# Reading an antibody interface on a cupin domain

The starting design is an antibody Fv set against a cupin type-2 domain-containing protein from unclassified Acidobacteriota. Every structure and every effect on binding described here comes from computation, not experiment.

Target: MMLLMRIDRWDVRRDGPLSEAALQRKLQALGYQVTARTYSSGSASPTCTDSKERIEAVVHGLVKVSIDGEAAILTAGDVVYVPRGAVRRVEVVGTNSAHCLEAVYQTDEDEVA

Starting design: VH: EVQLVESGGGLVQPGGSLRLSCAASGFTISNYIIHWVRQAPGKGLEWVAGIDPSNGNTYYADSVKGRFTISADTSKNTAYLQMNSLRAEDTAVYYCARIKGDKGPAFEYWGQGTLVTVSS VL: DIQMTQSPSSLSASVGDRVTITCRASQDISFLLAWYQQKPGKAPKLLISWSDELASGVPSRFSGSGSGTDFTLTISSLQPEDFATYYCQQYRSLPFTFGQGTKVEIK

In silico complex, binder last:
């Protein structure tokens, strides 16, 4: 089975000027809870899984995001949707830090009667 | 069981006002954006407004901005749509809807709708 | 605003037919598209999210495909309960917008 990475890219004509505030507002309007995170140059997140869908969005910098053995390089305005249960890792590329927004839905577990 | 129940629809004259309620059960509304989507008789669906009760952020379609106000009362687990300066083109069934959450912002849960008729 | 255009506006089909409905976005919406089914007098029911992911409890005869601006809903073998109106909806950005609908009728 081929896993396709779900990446959406900011387009100034469609989305207006890119900024952290604009990206955060877009994600919040879709129902996500958003937390900012800065990665030092040369750093990487631990490889992990999450029981919830997550978003990694890049405000500035360059990161490699790996999801279930697939990888992509993301930069300012790029948003990747990480499926729940997927194995993910975020790694800073190059000599500068990366500033990202991480987002997750705040959900009650849906009850089945 | 997640349920949304709309009420408050009815017949109203142009220029009049009406307040719709969306009563939620089976979940806490402060955890989700609650949306209103309307459907004119025999027509398609149109998103109208949304509210995030956790922070009070509101969102409106241009067609209703300045005339409609969405609000929420978390103590009653209820969202409201105050509709002022109503026009004939506002005639529609009004649904409230909630996202799935863990599968993106698609609308998984819908109420049964309440009819608003704006007519002389 | 992102305009969503469905084709065809209506179609007639028999039970067992393969049905294909298309949806075109006026701008690139990536994969941020949902499909809904609506029967008369009822609220819409979510069929597909993420352009191709079946919602819980939706039969496997439904499938979605596409990305960018062109999307397809397919019903592999139409059943009597599938006669309904189908809507696509983009959720890439506010305002959320829907296609005008495709009515699937019995032949």
């Amino acid at each position: 089975m081929m896993l396709l990475m779900r990446i959406d890219r900011w387009d100034v004509r469609r989305d207006g000027p890119l900024s952290e505030a604009a990206l955060q507002r877009k994600l919040q309007a879709l129902g996500y809870q958003v937390t900012a995170r800065t990665y030092s140059s040369g750093s990487a997140s631990p490889t992990c899984t999450d029981s919830k869908e997550r978003i990694e969005a890049v405000v500035h910098g360059l990161v490699k995001v790996s999801i279930d053995g697939e990888a992509a390089i993301l930069t300012a305005g790029d948003v990747v949707y990480v499926p729940r249960g997927a194995v993910r890792r975020v790694e800073v590329v190059g000599t500068n830090s990366a500033h990202c927004l991480e987002a997750v839905y705040q959900t009650d577990e849906d009850e089945v009667a | 069981e997640v349920q949304l129940v709309e009420s408050g629809g009815g017949l109203v004259q142009p220029g009049g006002s009406l307040r719709l309620s969306c009563a939620a059960s089976g979940f806490t509304i402060s955890n989700y954006i609650i949306h209103w989507v309307r459907q004119a008789p025999g027509k398609g669906l149109e998103w109208v407004a949304g509210i995030d009760p956790s922070n009070g952020n509101t969102y409106y379609a241009d067609s209703v901005k300045g005339r409609f106000t969405i609000s929420a009362d978390t103590s009653k687990n209820t969202a409201y749509l105050q509709m002022n300066s109503l026009r004939a083109e506002d005639t529609a069934v009004y649904y409230c809807a909630r996202i799935k959450g863990d599968k993106g912002p698609a609308f998984e849960y819908w109420g049964q709708g309440t009819l608003v008729t704006v007519s002389s | 605003d992102i305009q969503m255009t469905q084709s065809p506006s209506s179609l007639s089909a028999s039970v067992g037919d393969r049905v294909t409905i298309t949806c075109r976005a006026s701008q690139d919406i990536s994969f941020l598209l949902a499909w809904y089914q609506q029967k008369p007098g009822k609220a819409p029911k979510l069929l597909i999210s993420w352009s191709d992911e079946l919602a819980s409890g939706v039969p496997s005869r439904f499938s979605g495909s596409g990305s960018g601006t062109d999307f397809t809903l397919t019903i592999s073998s139409l059943q009597p309960e599938d006669f309904a109106t189908y809507y696509c909806q983009q959720y890439r950005s506010l305002p959320f917008t829907f296609g005008q609908g495709t009515k699937v009728e019995i032949k």

The prefixes H: and L: mark the binder's heavy and light chains, each numbered sequentially rather than by an antibody scheme. Residues without a prefix belong to the target.

The light chain lies across the target's strand residues Arg6, Ile7, Asp8 and Tyr81, and reaches Arg14, Asp15 and Lys26. The heavy chain meets Ala29, Leu30 and Gly31 at the end of a helix, along with the stretch from Tyr105 to Asp110. Its CDR-H3 also touches Glu53 and Arg84. Each mutant is made from the best design so far and compared with it.

## CDR-H3 and the neighbouring loops

Problem: Is H:P105Y+L:D52E expected to keep, gain or lose binding?

Solution: It is predicted to lose a great deal. Beforehand, H:Pro105 rests against Leu30 and L:Asp52 forms a salt bridge with Arg6. The mutant cannot be placed on the target with confidence, so its contacts are unknown. A bulky tyrosine may not fit where the compact proline sits, but neither mutation is tested alone.

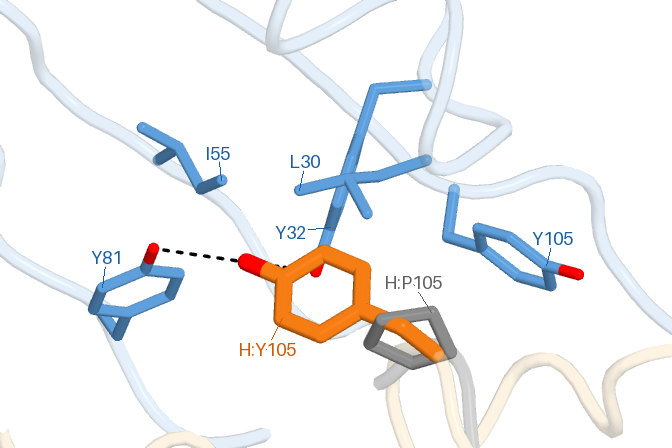
H:P105Y is shown near Leu30, Tyr32 and Tyr81, with the old side chain gray, the new one orange and target residues blue. Dashes in these pictures mark polar contacts in a single prediction; the text follows the consensus of the predictions, so the two can differ.

Problem: Classify the predicted effect of H:D52R+L:S93E on binding as increased, decreased or unchanged.

Solution: Increased, and both mutations are carried forward. Neither original residue holds a steady contact. H:Arg52, long and able to donate hydrogen bonds, now reaches the backbone of Gly31, while L:Glu93 sits near the like-charged Asp15. Elsewhere, L:Leu32 settles against Asp8 and L:Asp52 loses its salt bridge. The arginine looks the more helpful change, though the pair leaves that unproven.

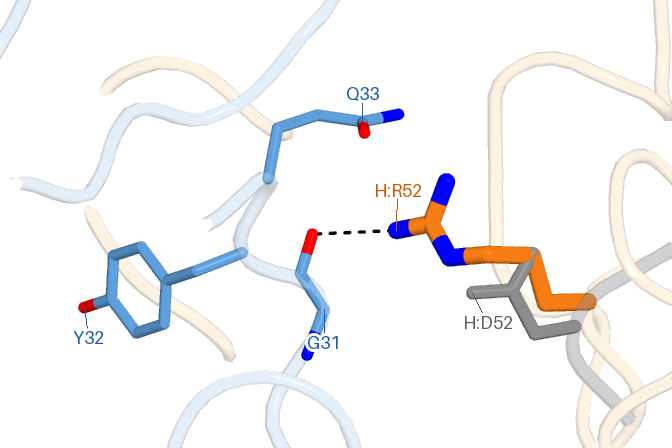
H:D52R is shown with target Gly31, Tyr32 and Gln33.

Problem: Might H:K100N+H:G104K bind more poorly?

Solution: Yes, poorer binding is expected. H:Lys100 only grazes Thr107, and asparagine makes no lasting contact. H:Gly104 hydrogen-bonds to Glu53 through its backbone, whereas lysine hardly reaches that residue despite its opposite charge. Contacts with Thr107, Arg14 and Asp8 also slip elsewhere. The loop may need glycine's small size here, although either mutation could contribute.

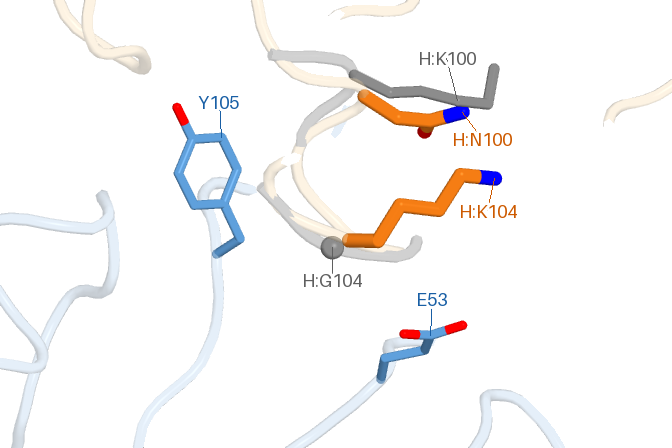
H:K100N+H:G104K is shown with target Glu53 and Tyr105.

Problem: Should H:K103T+L:L94Q be a priority when choosing binders to make?

Solution: No; predicted binding falls sharply. H:Thr103 makes a backbone hydrogen bond to Glu53, which the lysine only brushed. L:Gln94 keeps the leucine's packing on Ala29 and adds a hydrogen bond to its backbone. However, the whole pose shifts, gaining salt bridges to Arg14 and Lys26 but giving up packing by H:Ile33, L:Leu32 and L:Trp50. The new polar contacts apparently cannot make up for the altered fit.

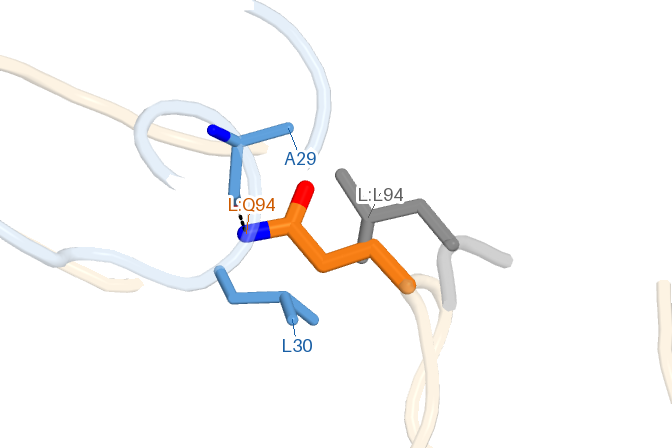
L:L94Q is shown with target Ala29 and Leu30.

## Around target Glu53, Tyr81 and Tyr105

Problem: Does L:W50I improve the predicted affinity?

Solution: No, it drops. The broad ring of L:Trp50 covers Arg6, Glu53 and Tyr81, while isoleucine reaches only Arg6. The salt bridge to Arg6 passes from L:Glu53 to L:Asp52, and the heavy chain adds hydrogen bonds, without recovering the loss. This site seems to need a wide, flat surface rather than just a hydrophobic one.

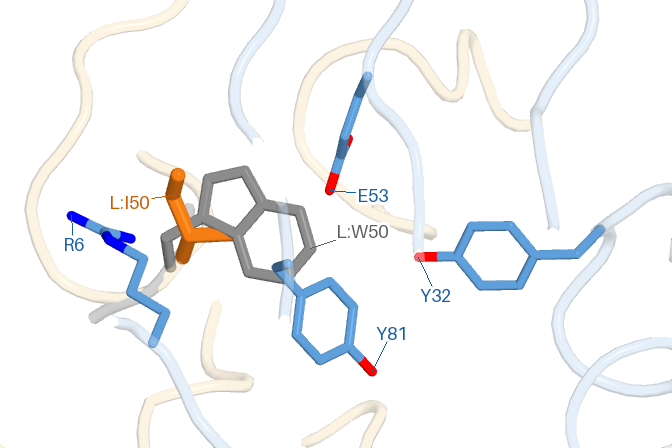
L:W50I is shown with target Arg6, Tyr32, Glu53 and Tyr81.

Problem: Would H:I99P+H:D102S bind better or worse than the best design so far?

Solution: Neither; it is modelled as about the same and is not kept. Proline leans on Tyr105 as H:Ile99 does, and serine replaces the salt bridge from H:Asp102 to Arg84 with a hydrogen bond. Both partners remain engaged, which suggests that the negative charge is dispensable.

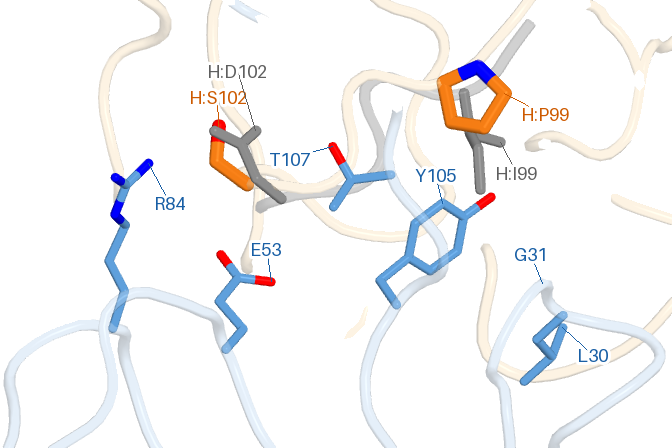
H:I99P+H:D102S is shown with target residues including Glu53, Arg84 and Tyr105.

Problem: Is H:I99H likely to keep, gain or lose binding?

Solution: It is predicted to keep it, so isoleucine stays. Histidine also lies against Tyr105. H:Arg98 gains a salt bridge to Asp108, while H:Tyr32 leaves Thr107 and L:Trp50 leaves Glu53. Since isoleucine, proline and histidine all serve, this position appears tolerant of different shapes that touch the tyrosine.

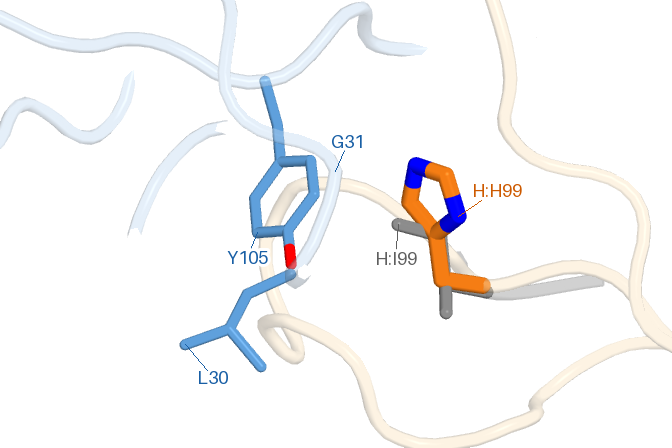
H:I99H is shown with target Leu30, Gly31 and Tyr105.

Problem: Does H:G104F increase or decrease predicted binding, or leave it unchanged?

Solution: It decreases it. Phenylalanine preserves the backbone hydrogen bond to Glu53 and adds packing on target Tyr32 and Tyr81. New polar contacts form elsewhere, but H:Tyr32, H:Ile33 and L:Leu32 lose their packing on Thr107, Ala29 and Asp8, respectively. Taken with the lysine mutant, this suggests that a large side chain here disturbs the surrounding fit.

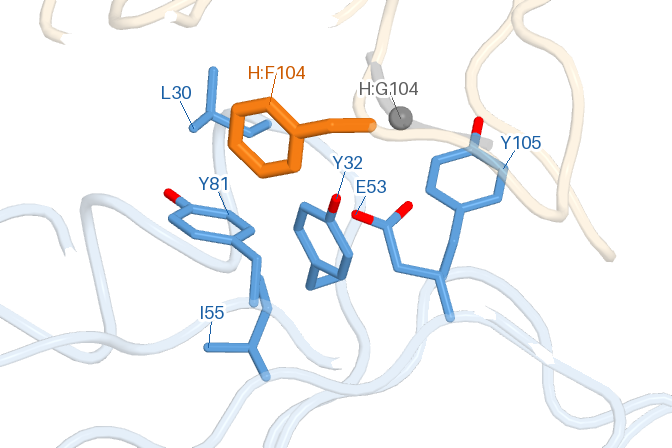
H:G104F is shown with target residues including Tyr32, Glu53 and Tyr81.

## The Asp8 patch and the end of the helix

Problem: Might L:S30D be expected to weaken binding?

Solution: Yes, much weaker binding is predicted. The hydroxyl of L:Ser30 hydrogen-bonds to Asp8. Aspartate still touches that residue but replaces the bond with a meeting of negative charges. Next door, L:Phe31 comes off Ile7 and L:Leu32 comes off Asp8, so repulsion probably loosens the loop's hold on the strand.

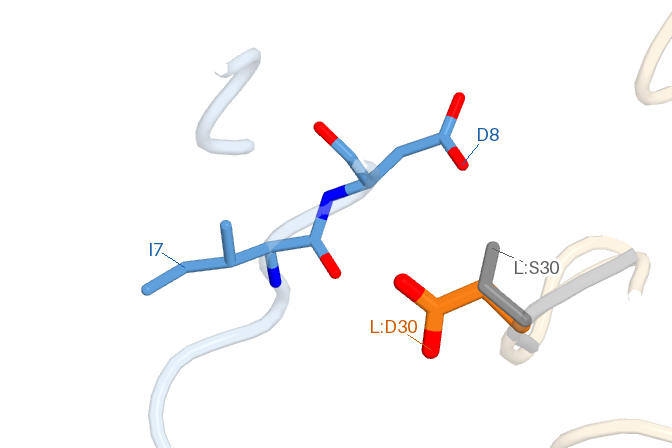
L:S30D is shown with target Ile7 and Asp8.

Problem: Is H:I33P worth prioritizing?

Solution: Yes; predicted binding rises, and the mutation is carried forward. H:Ile33 touches Ala29 and Gly31, whereas proline touches Gly31 and Tyr105. H:Lys103 gains a backbone hydrogen bond to Glu53, and L:Trp50 gains one to Arg6 while trading its packing on Glu53 for Pro83. Reaching the aromatic Tyr105 may help seat the whole Fv.

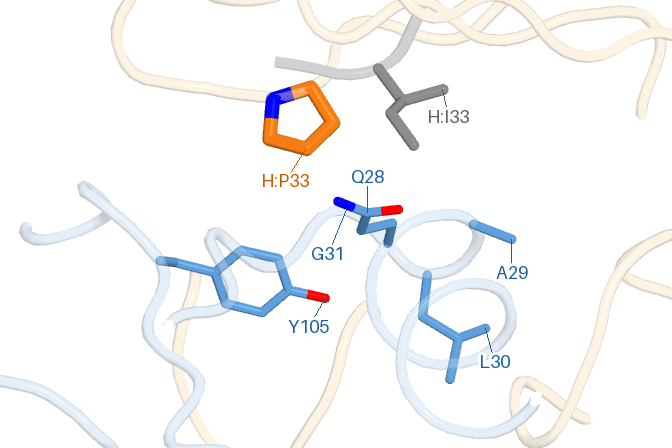
H:I33P is shown with target residues including Ala29, Gly31 and Tyr105.

Problem: Can H:Y59M be expected to improve affinity?

Solution: No, the computed affinity drops. H:Tyr59 lies against Ala29, but methionine only skims Ala29 and Gly31, and H:Pro105 also loses Leu30. A rigid ring probably covers the small alanine better than a flexible chain does.

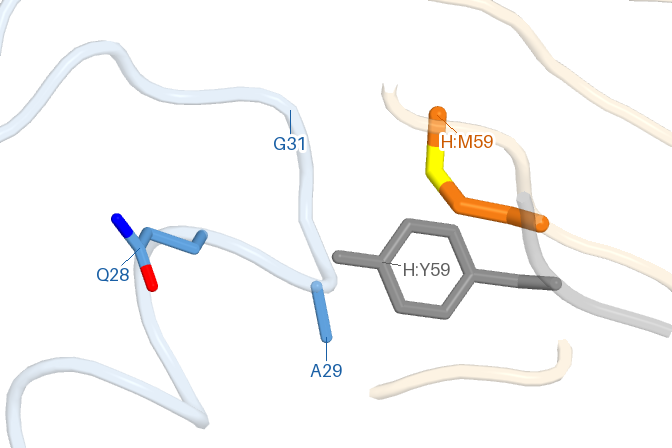
H:Y59M is shown with target Gln28, Ala29 and Gly31.

Problem: Would L:R92Y bind better or worse than the best design so far?

Solution: Far worse, by prediction. L:Arg92 forms salt bridges with Asp8 and Asp15, despite lying near the positive Arg14 and Lys26. Tyrosine hydrogen-bonds to Arg14, Asp15 and Lys26 but cannot supply those salt bridges, and L:Gln27 and L:Asp28 let go of Arg14. Pairing with the aspartates seems to matter more than avoiding the nearby positive charges.

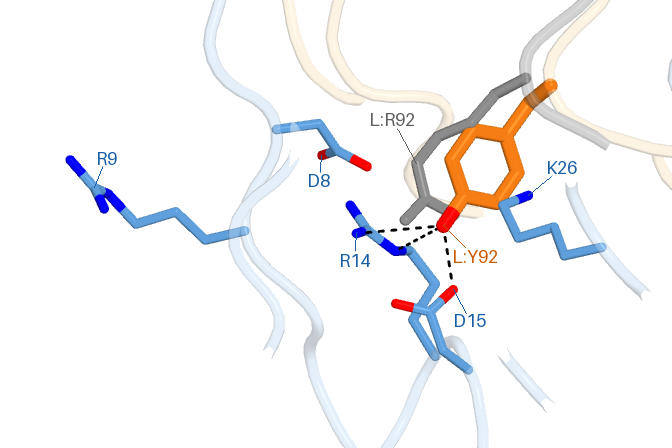
L:R92Y is shown with target residues including Asp8, Arg14, Asp15 and Lys26.

Problem: Is H:P33I+L:F31L expected to keep, gain or lose binding?

Solution: It is expected to lose heavily. Restoring H:Ile33 exchanges Tyr105 for Ala29 again. L:Phe31 spans Arg6, Ile7 and Tyr81, while leucine holds only Arg6, and L:Ser30 switches from Asp8 to the backbone of Ile7. The reversion undoes an earlier gain, and the missing aromatic ring plausibly deepens the loss.

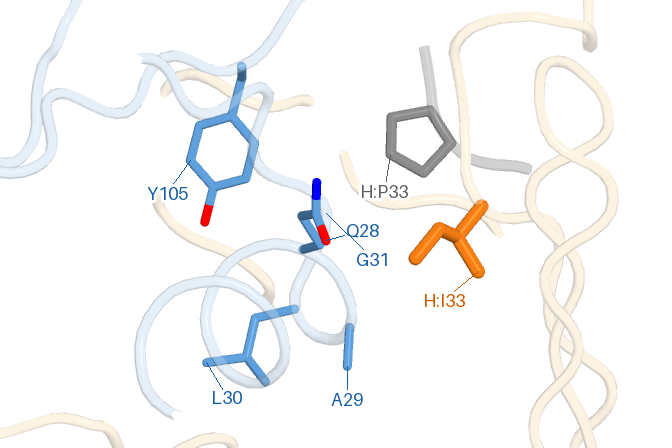
H:P33I is shown with target residues including Ala29, Gly31 and Tyr105.

## The rim of the interface and CDR-H1

Problem: Classify predicted binding for H:T28G+H:D102F as increased, decreased or unchanged.

Solution: Greatly decreased. H:Thr28 has only a faint contact with Val112, and glycine has no steady one. H:Asp102 by now just brushes Glu53 and Arg84, while phenylalanine presses against Arg84 and Gln106. The light chain loses the L:Ser30 bond to Asp8 and the L:Trp50 contact with Pro83. Bulk in a polar patch or a looser CDR-H1 could be responsible; the pair does not tell them apart.

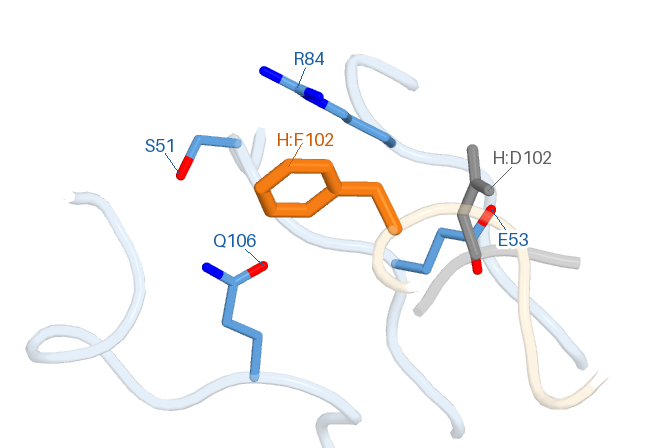
H:D102F is shown with target Ser51, Glu53, Arg84 and Gln106.

Problem: Might H:Y109D bind more poorly?

Solution: No; predicted binding is similar, and the mutation is left behind. H:Tyr109 no longer has its starting hydrogen bond to Asp110, and aspartate finds no steady partner either. Some contacts rearrange elsewhere, but this position seems too peripheral to matter much.

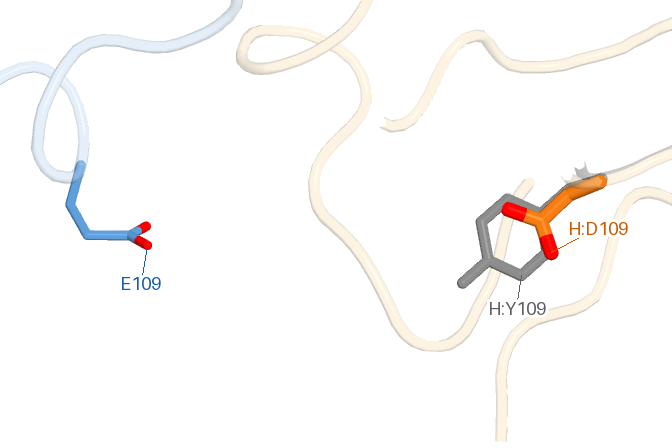
H:Y109D is shown with target Glu109.

Problem: Should L:E53G be given priority?

Solution: There is no particular reason to; predicted binding is about unchanged, and glutamate stays. Glycine removes the salt bridge from L:Glu53 to Arg6 and makes no contact of its own. That bridge appears expendable, perhaps because L:Phe31 and L:Trp50 already cover the arginine.

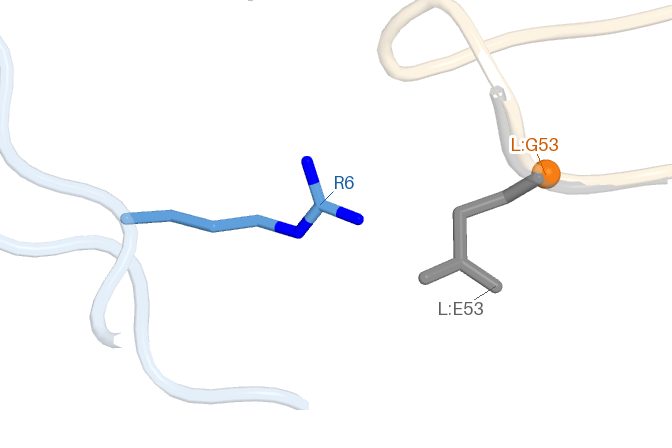
L:E53G is shown with target Arg6.

Problem: Does H:P33M improve the predicted affinity?

Solution: Yes, it improves, and the mutation is kept. Proline touches Gly31 and Tyr105. Methionine keeps Gly31, regains Ala29 and hydrogen-bonds to Tyr105 through its backbone, while H:Tyr32 now packs against Tyr105 too. Both residues that improve on isoleucine engage this tyrosine, and methionine may do best because it also holds the helix.

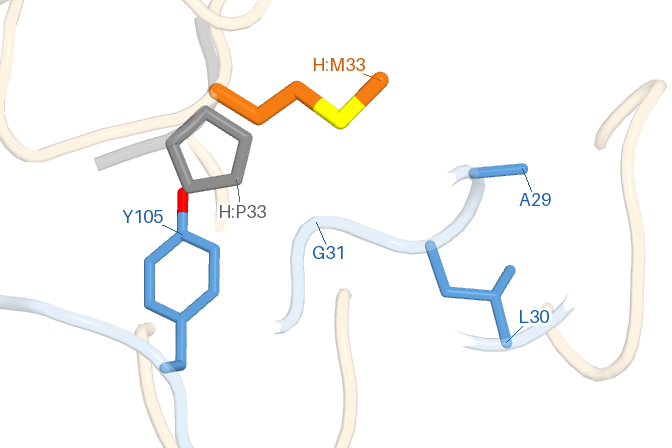
H:P33M is shown with target Ala29, Leu30, Gly31 and Tyr105.

## What the target asks of a binder

The best design overall differs from the start by H:I33M+H:D52R+L:S93E. Its modelled interface is confident, and it is predicted to bind far better than the starting design.

Final design: VH: EVQLVESGGGLVQPGGSLRLSCAASGFTISNYMIHWVRQAPGKGLEWVAGIRPSNGNTYYADSVKGRFTISADTSKNTAYLQMNSLRAEDTAVYYCARIKGDKGPAFEYWGQGTLVTVSS VL: DIQMTQSPSSLSASVGDRVTITCRASQDISFLLAWYQQKPGKAPKLLISWSDELASGVPSRFSGSGSGTDFTLTISSLQPEDFATYYCQQYRELPFTFGQGTKVEIK

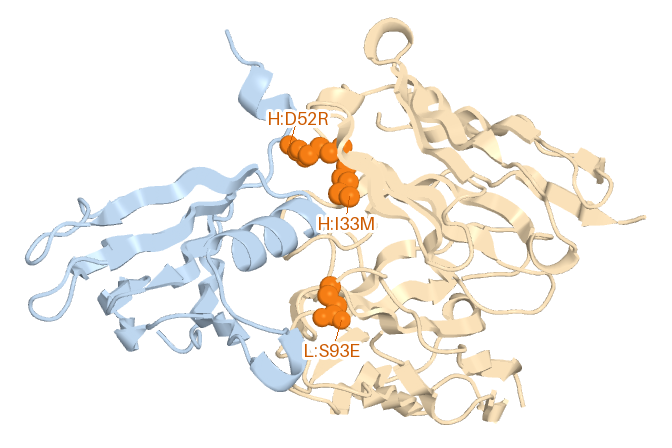
The whole final complex is shown with the target pale blue, the binder pale orange and the side chains that differ from the start as orange spheres.

On the light chain, the predictions favor a small hydrogen-bond donor, L:Ser30, beside Asp8, and a positive L:Arg92 bridging Asp8 and Asp15. They also favor broad aromatics over Arg6 and Tyr81, clearly for L:Trp50 and probably for L:Phe31.

On the heavy chain, they favor H:Met33 linking the helix end to Tyr105, the ring of H:Tyr59 against Ala29, and glycine at H:104. H:Arg52 reaching the Gly31 backbone and the compact H:Pro105 on Leu30 also look useful, though both are tested only in pairs. There is more freedom at H:99, H:109 and L:53, and a small polar residue seems sufficient at H:102.

The predictions argue against putting a negative charge next to Asp8, removing the positive charge that pairs with it, replacing the contacting aromatics with aliphatic side chains, or adding bulk at the tip of CDR-H3. On this surface, a new contact is a poor trade if it unsettles the fit around it.